The target is a DUF4254 domain-containing protein from Nocardia.

Target sequence: MVPLGRTRRKLHRPRHRTRPPLDLPPGPVTMTKHLPTAAQLLSACRGFPDTDGVLVDAAVDLGELHSDRLANPAEDERIDWRRAQLVLEIDRFVLLAVPVPFPNARIHTETVGRVIDRLAELTAQTYAALTAPSDTVYIEVCAQLDELASAYQDLIDDLVAGARRLPDHGL

Starting minibinder: RRRPYEIAHLGDRELRRLIKSARITRSELVRALSSSSGLSSARRRELRSLIKRINRLLTKLERAM

Here is the predicted structure of the unmutated complex.
């Protein structure tokens, strides 16, 4: 019997370095409603997640899909369908994880799922840009990735505080 | 409409951020090569080429500091 997964989320990645839990939990809400930092998402998009979570797992999958898209253009329709499913999964998780925004909360222009998909796309593009003879593409993509990572971090900080409202995504 | 970025036009803050990002990229490429069980010979050559490429970029960036 072949194990169920060629899927990377069921990898036999060693967990021998799992941090032992401390008996100092910050609180039940923080333990159950985890939004990863920009740094944690970037590690996940590169294929080296350093924490567990719904969004981290989705970012790993999105990173692989964007790498596959660059390597196999014939697979674009299937890959784009999978990306759309992952974006919806992220957005459903975020809806349940964040507090109801204040009445005058600022409106953000994109959903969290779309932002993470763009982080994964730009991450894949940094590696692809190294095949170009000029450094300018790599430098530009890194600048775009840094800007988006900062924007993600500001967004989740505001969402957790109730200070930002996400656009209507039809849920 | 936006022009490609040139190293000569980067300020110190931009250079430090880019050097940090490039070092992370290099570390991840090296890690991918080190976990080489299951990699084809062609994939290994590709990773080595990318590592050489990022090393050349880092040399240019570090000189611009």

Nothing here was measured: every structure and every effect on binding is a model's prediction.

The first mutant was R31K, in the binder's first helix, where the arginine lay against the target's F48. Bottom line on R31K: predicted binding was essentially unaffected. Lysine met the same ring, suggesting that either long side chain would do.

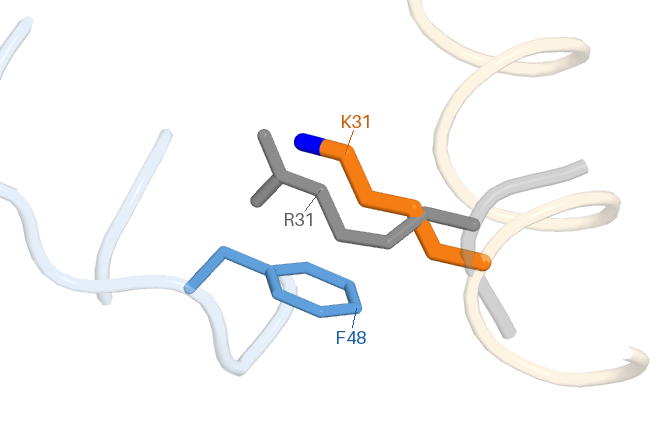
R31K beside the target's F48, with the old side chain gray, the new one orange and target residues blue. Here and below, any dashes link polar atoms that lie close in one sampled model; the text follows the consensus of the predictions, so the two can differ.

I54A shortened a second-helix residue that touched the target's L130 and Y138. This variant was predicted to bind far less strongly. Alanine only grazed L130, and the binder's neighboring R53 lost its salt bridge to the target's D135. A methyl group was probably too small to fill this hydrophobic space.

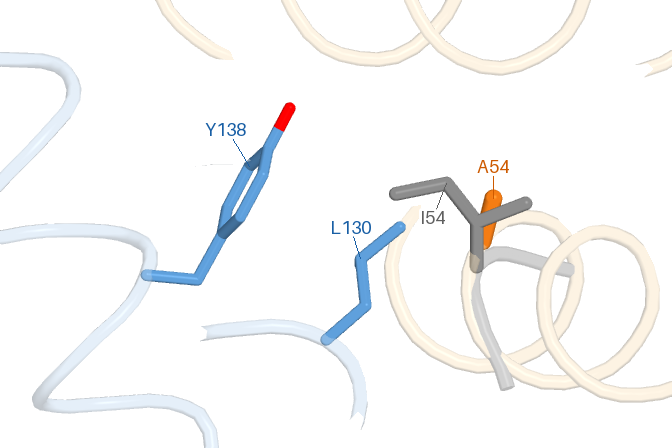
I54A with the target's L130 and Y138.

R53L replaced that neighbor, which hydrogen-bonded to the target's backbone at L130, A132 and S134, leaned on L130 and paired with D135. In silico, affinity fell steeply. Leucine touched L130 and T131, and the binder shifted. The likely cause was the loss of arginine's charged, hydrogen-bonding tip.

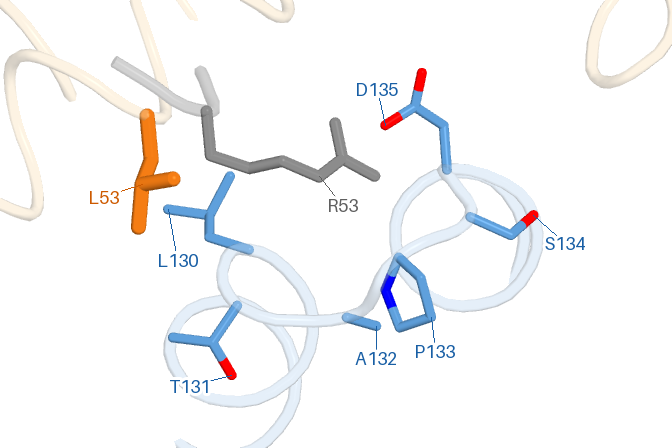
R53L with target residues L130 through D135.

The next mutant combined T25L, E28F and I54M. In the first helix, T25 touched the target's Y127 and hydrogen-bonded to Y138, while E28 formed a salt bridge with R46, hydrogen-bonded to Y127 and contacted F48. I54 sat against L130 and Y138. The bottom line was much poorer predicted binding. All three replacements still touched the target, but the polar bonds at 25 and 28 vanished, a plausible cost that could not be separated from I54M.

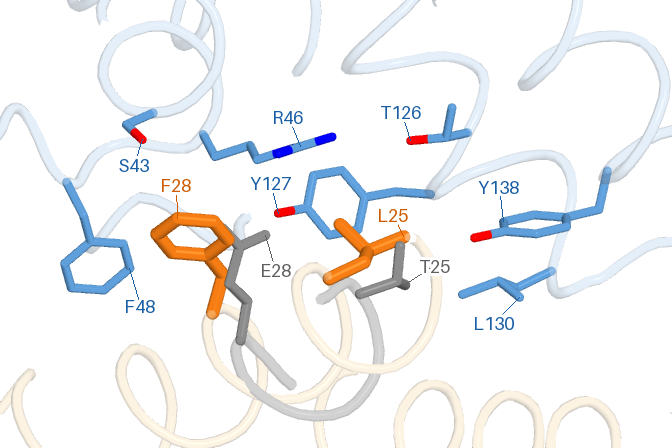
E28F and T25L among target residues including R46, F48, Y127 and Y138.

L29W, R31L and I54L changed residues that touched the target's Y127, its F48, and its L130 and Y138, respectively. This variant was expected to bind about as strongly as the starting design, which stayed in place. In a shifted pose, tryptophan spanned F48, Y127 and L130, while L31 had no lasting contact and L54 kept only L130. Gains and losses may have cancelled.

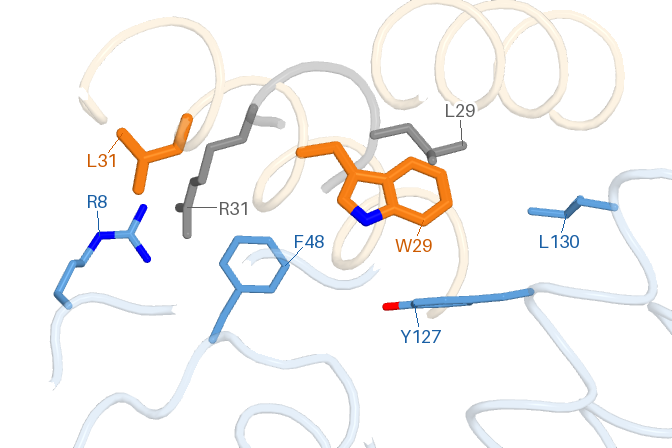
L29W and R31L near the target's F48, Y127 and L130.

P4V, A22Q and E28M came next. P4, in the binder's opening loop, rested on the target's T136; A22, in the first helix, brushed Y138; and E28 engaged R46, F48 and Y127. In silico, affinity dropped sharply. The binder moved, V4 lost contact, Q22 hydrogen-bonded to Y138, and M28 touched only S43. Losing the acid beside R46 may have hurt, though any of the changes could have contributed.

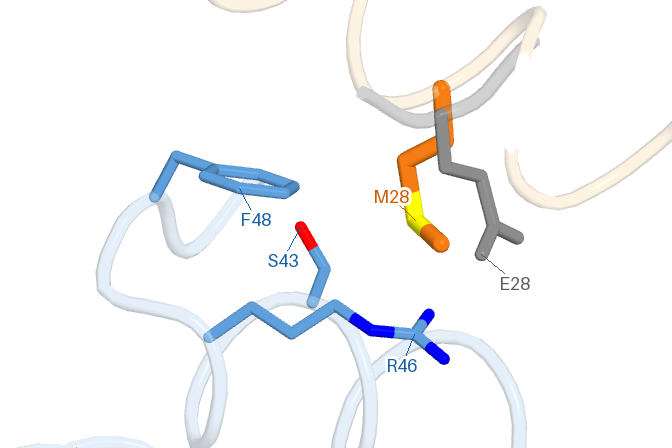
E28M with the target's S43, R46 and F48, the old binder overlaid on the new pose.

Another mutant joined R17K and A32M in the first helix with S49A in the second. R17 barely reached the target's D146, and neither A32 nor S49 had a steady partner. Bottom line on the trio: improved predicted binding, so all three were carried forward. K17 formed a salt bridge with D146, M32 reached F48 and Y127, and A49 stayed off the target. The new charge pair and methionine's fit against the aromatic rings were both plausible sources of the gain.

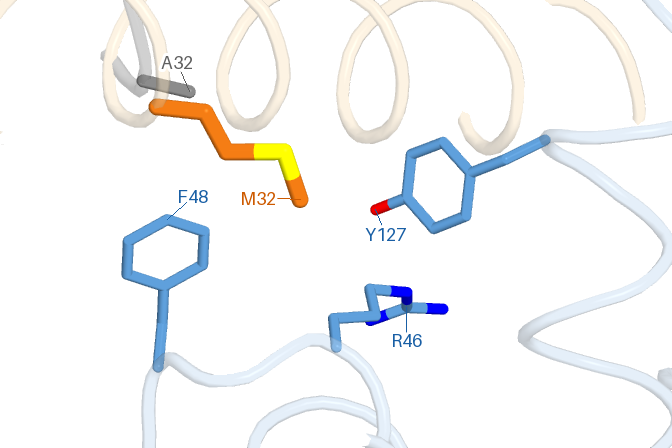
A32M with the target's R46, F48 and Y127.

E6T, K17R and I54L were made on that design, where the loop residue E6 touched the target's T136, K17 paired with D146, and I54 met L130 and Y138. The variant was predicted to bind less strongly. T6 only skimmed T136, R17 lost the salt bridge, and L54 missed Y138. Since I54L had appeared in a neutral mutant, it could not simply be assigned the blame.

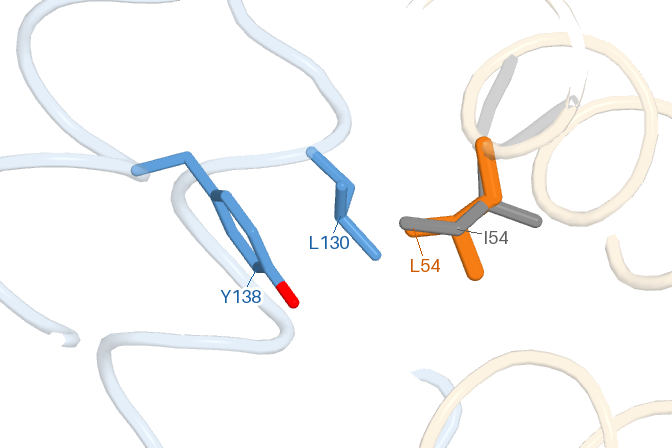
I54L with the target's L130 and Y138, the old binder superimposed on the new pose.

Y5N, A22L and E28D followed. Y5, in the loop, lay across the target's I139 and E140, A22 grazed Y138, and E28 held R46, F48 and Y127. In silico, affinity declined relative to the best design so far. N5 had no steady contact, and L22 pressed on Y138 while the binder's T25 lost its hydrogen bond there. D28 kept R46 and F48. Lost loop packing or crowding at Y138 might have been responsible.

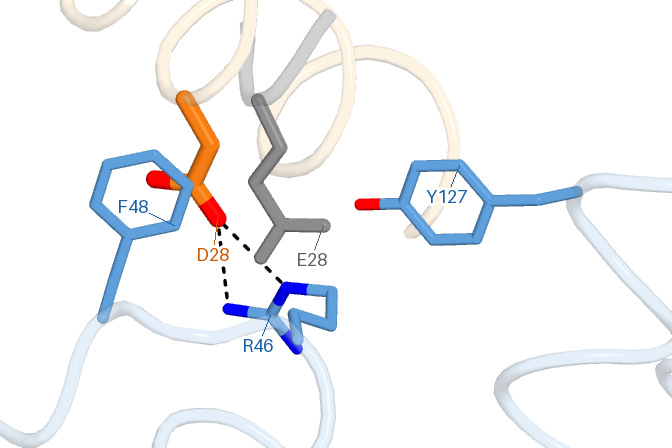
E28D, one of this mutant's changes, with the target's R46, F48 and Y127.

E28D was then made alone, shortening the acid that engaged the target's R46, F48 and Y127. The bottom line was improved predicted binding, and this became the best design so far. Aspartate kept the R46 salt bridge and F48 contact but dropped the hydrogen bond to Y127. The contacts did not explain the gain, though the result pointed to Y5N, A22L or both as the previous mutant's problem.

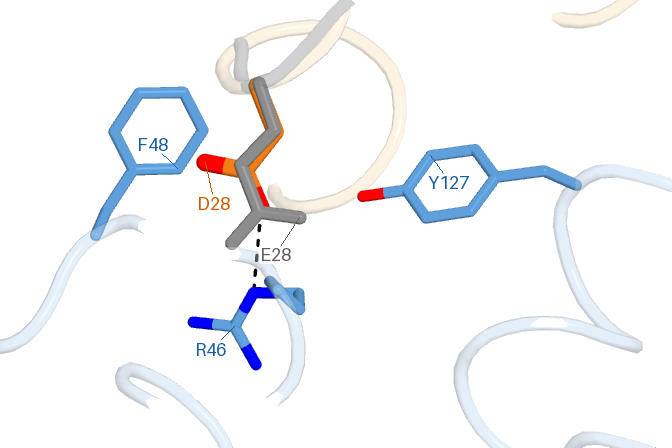
E28D alone, with the target's R46, F48 and Y127.

Y5M replaced a loop tyrosine that by now covered the target's T136, I139, E140 and A143. The variant was expected to bind about as strongly, and was not kept. Methionine retained only I139 and E140, so a sizeable nonpolar side chain there seemed sufficient.

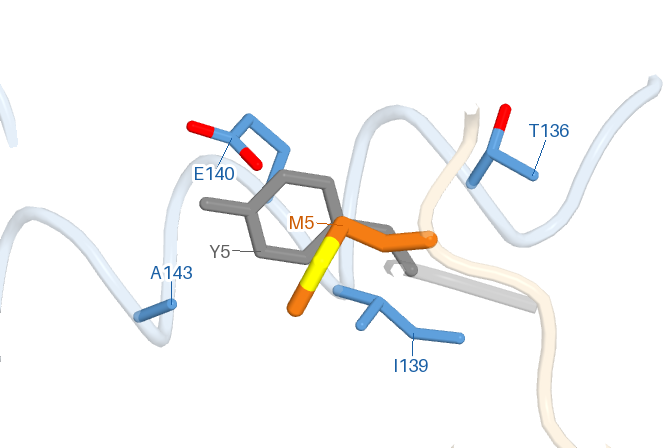
Y5M with the target's T136, I139, E140 and A143.

I24M, T25P and R53L were tried together. I24, in the first helix, touched the target's R46, T25 met Y127 and Y138, and R53 gripped the stretch from L130 to D135. In silico, affinity fell far below the best design so far. The binder shifted, M24 hardly reached R46, P25 traded Y138 for R46, and L53 made only nonpolar contacts. R53L had been costly alone, and a helix-disrupting proline may have added to the damage.

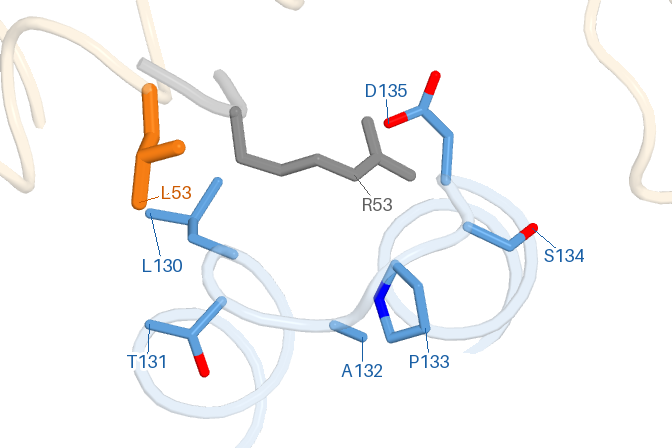
R53L in the combined mutant, with target residues L130 through D135.

R53G removed the side chain that bonded to the target's backbone and D135. Bottom line on R53G: far poorer predicted binding. Glycine scarcely touched L130, and the binder's distant Y5 came away from I139 and E140. As with leucine, the missing polar network was the likely cause.

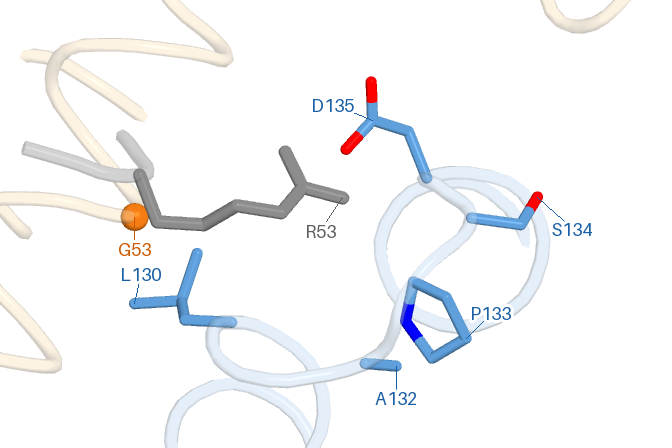
R53G with the target's L130 and A132 through D135.

I24V, L50V and R53M changed the residue beside the target's R46, a second-helix leucine on L130, and the arginine paired with D135. This variant was predicted to bind much less strongly. Both valines kept their partners, whereas M53 touched only T131. Length without arginine's polar tip appeared inadequate, although the valines were not tested separately.

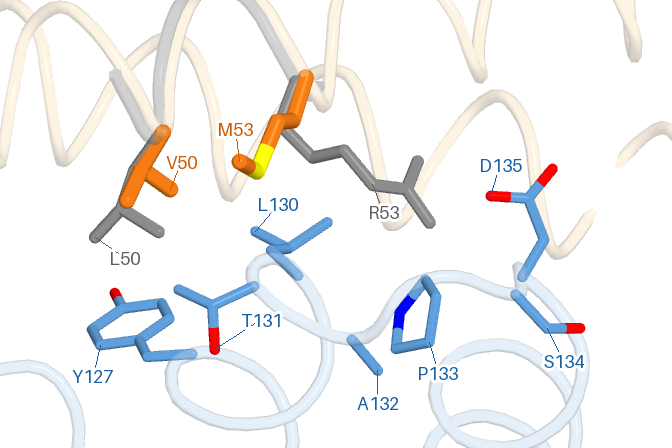
R53M and L50V with the target's Y127 and L130 through D135.

M32F put a ring where methionine contacted the target's F48 and Y127. In silico, affinity was on par with the best design so far, which kept its methionine. Phenylalanine held both partners and also reached the target's L4 and T7. Either large hydrophobic residue seemed to suit the site, and the extra contacts brought no clear benefit.

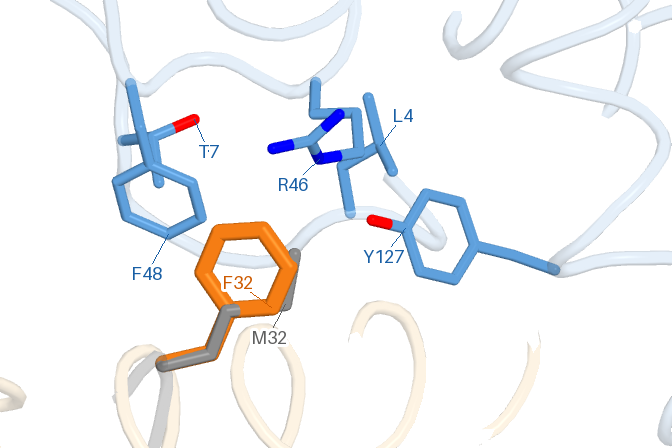
M32F with the target's L4, T7, F48 and Y127, the old binder overlaid on the new pose.

A22E enlarged the alanine that brushed the target's Y138. The bottom line was much poorer predicted binding. Glutamate touched Y138 and hydrogen-bonded to it, but the binder's L18 lost contact with that ring and T25 lost its hydrogen bond. Together with the glutamine and leucine mutants, this suggested that larger residues at 22 displace better interactions.

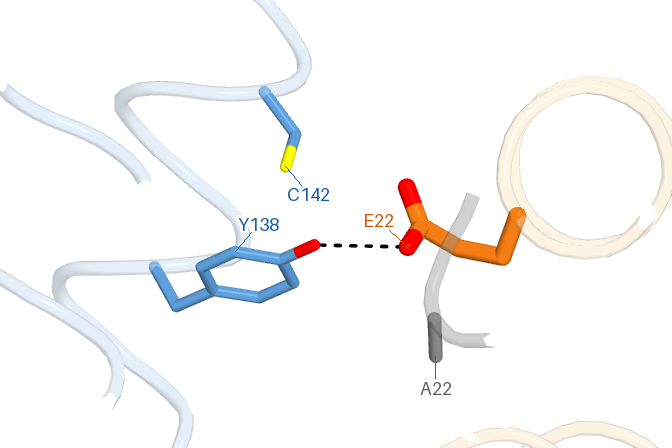
A22E with the target's Y138 and C142.

The best design overall carried R17K, E28D, A32M and S49A, and was predicted to bind better than the start, with a confidently modelled interface.

Final sequence: RRRPYEIAHLGDRELRKLIKSARITRSDLVRMLSSSSGLSSARRRELRALIKRINRLLTKLERAM

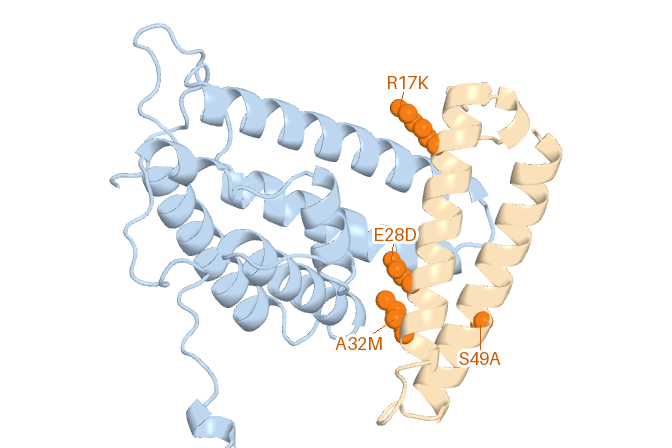
The final complex, with the target pale blue, the binder pale orange and the changed side chains as orange spheres.

For this target, the predictions favored arginine at binder position 53, bonding to the target's backbone and D135, with a bulky hydrophobic neighbor such as I54 against L130 and Y138. They favored an acid at 28, preferably aspartate, facing the target's R46, and retained T25 as a hydrogen-bond partner for Y138. Methionine or phenylalanine at 32 suited F48 and Y127, and lysine at 17 reached D146, though neither position's gain was isolated. Tyrosine or methionine at 5 covered I139, while position 31 appeared tolerant. The predictions argued against replacing R53, trimming I54 to alanine, or growing A22 into the space around the target's Y138.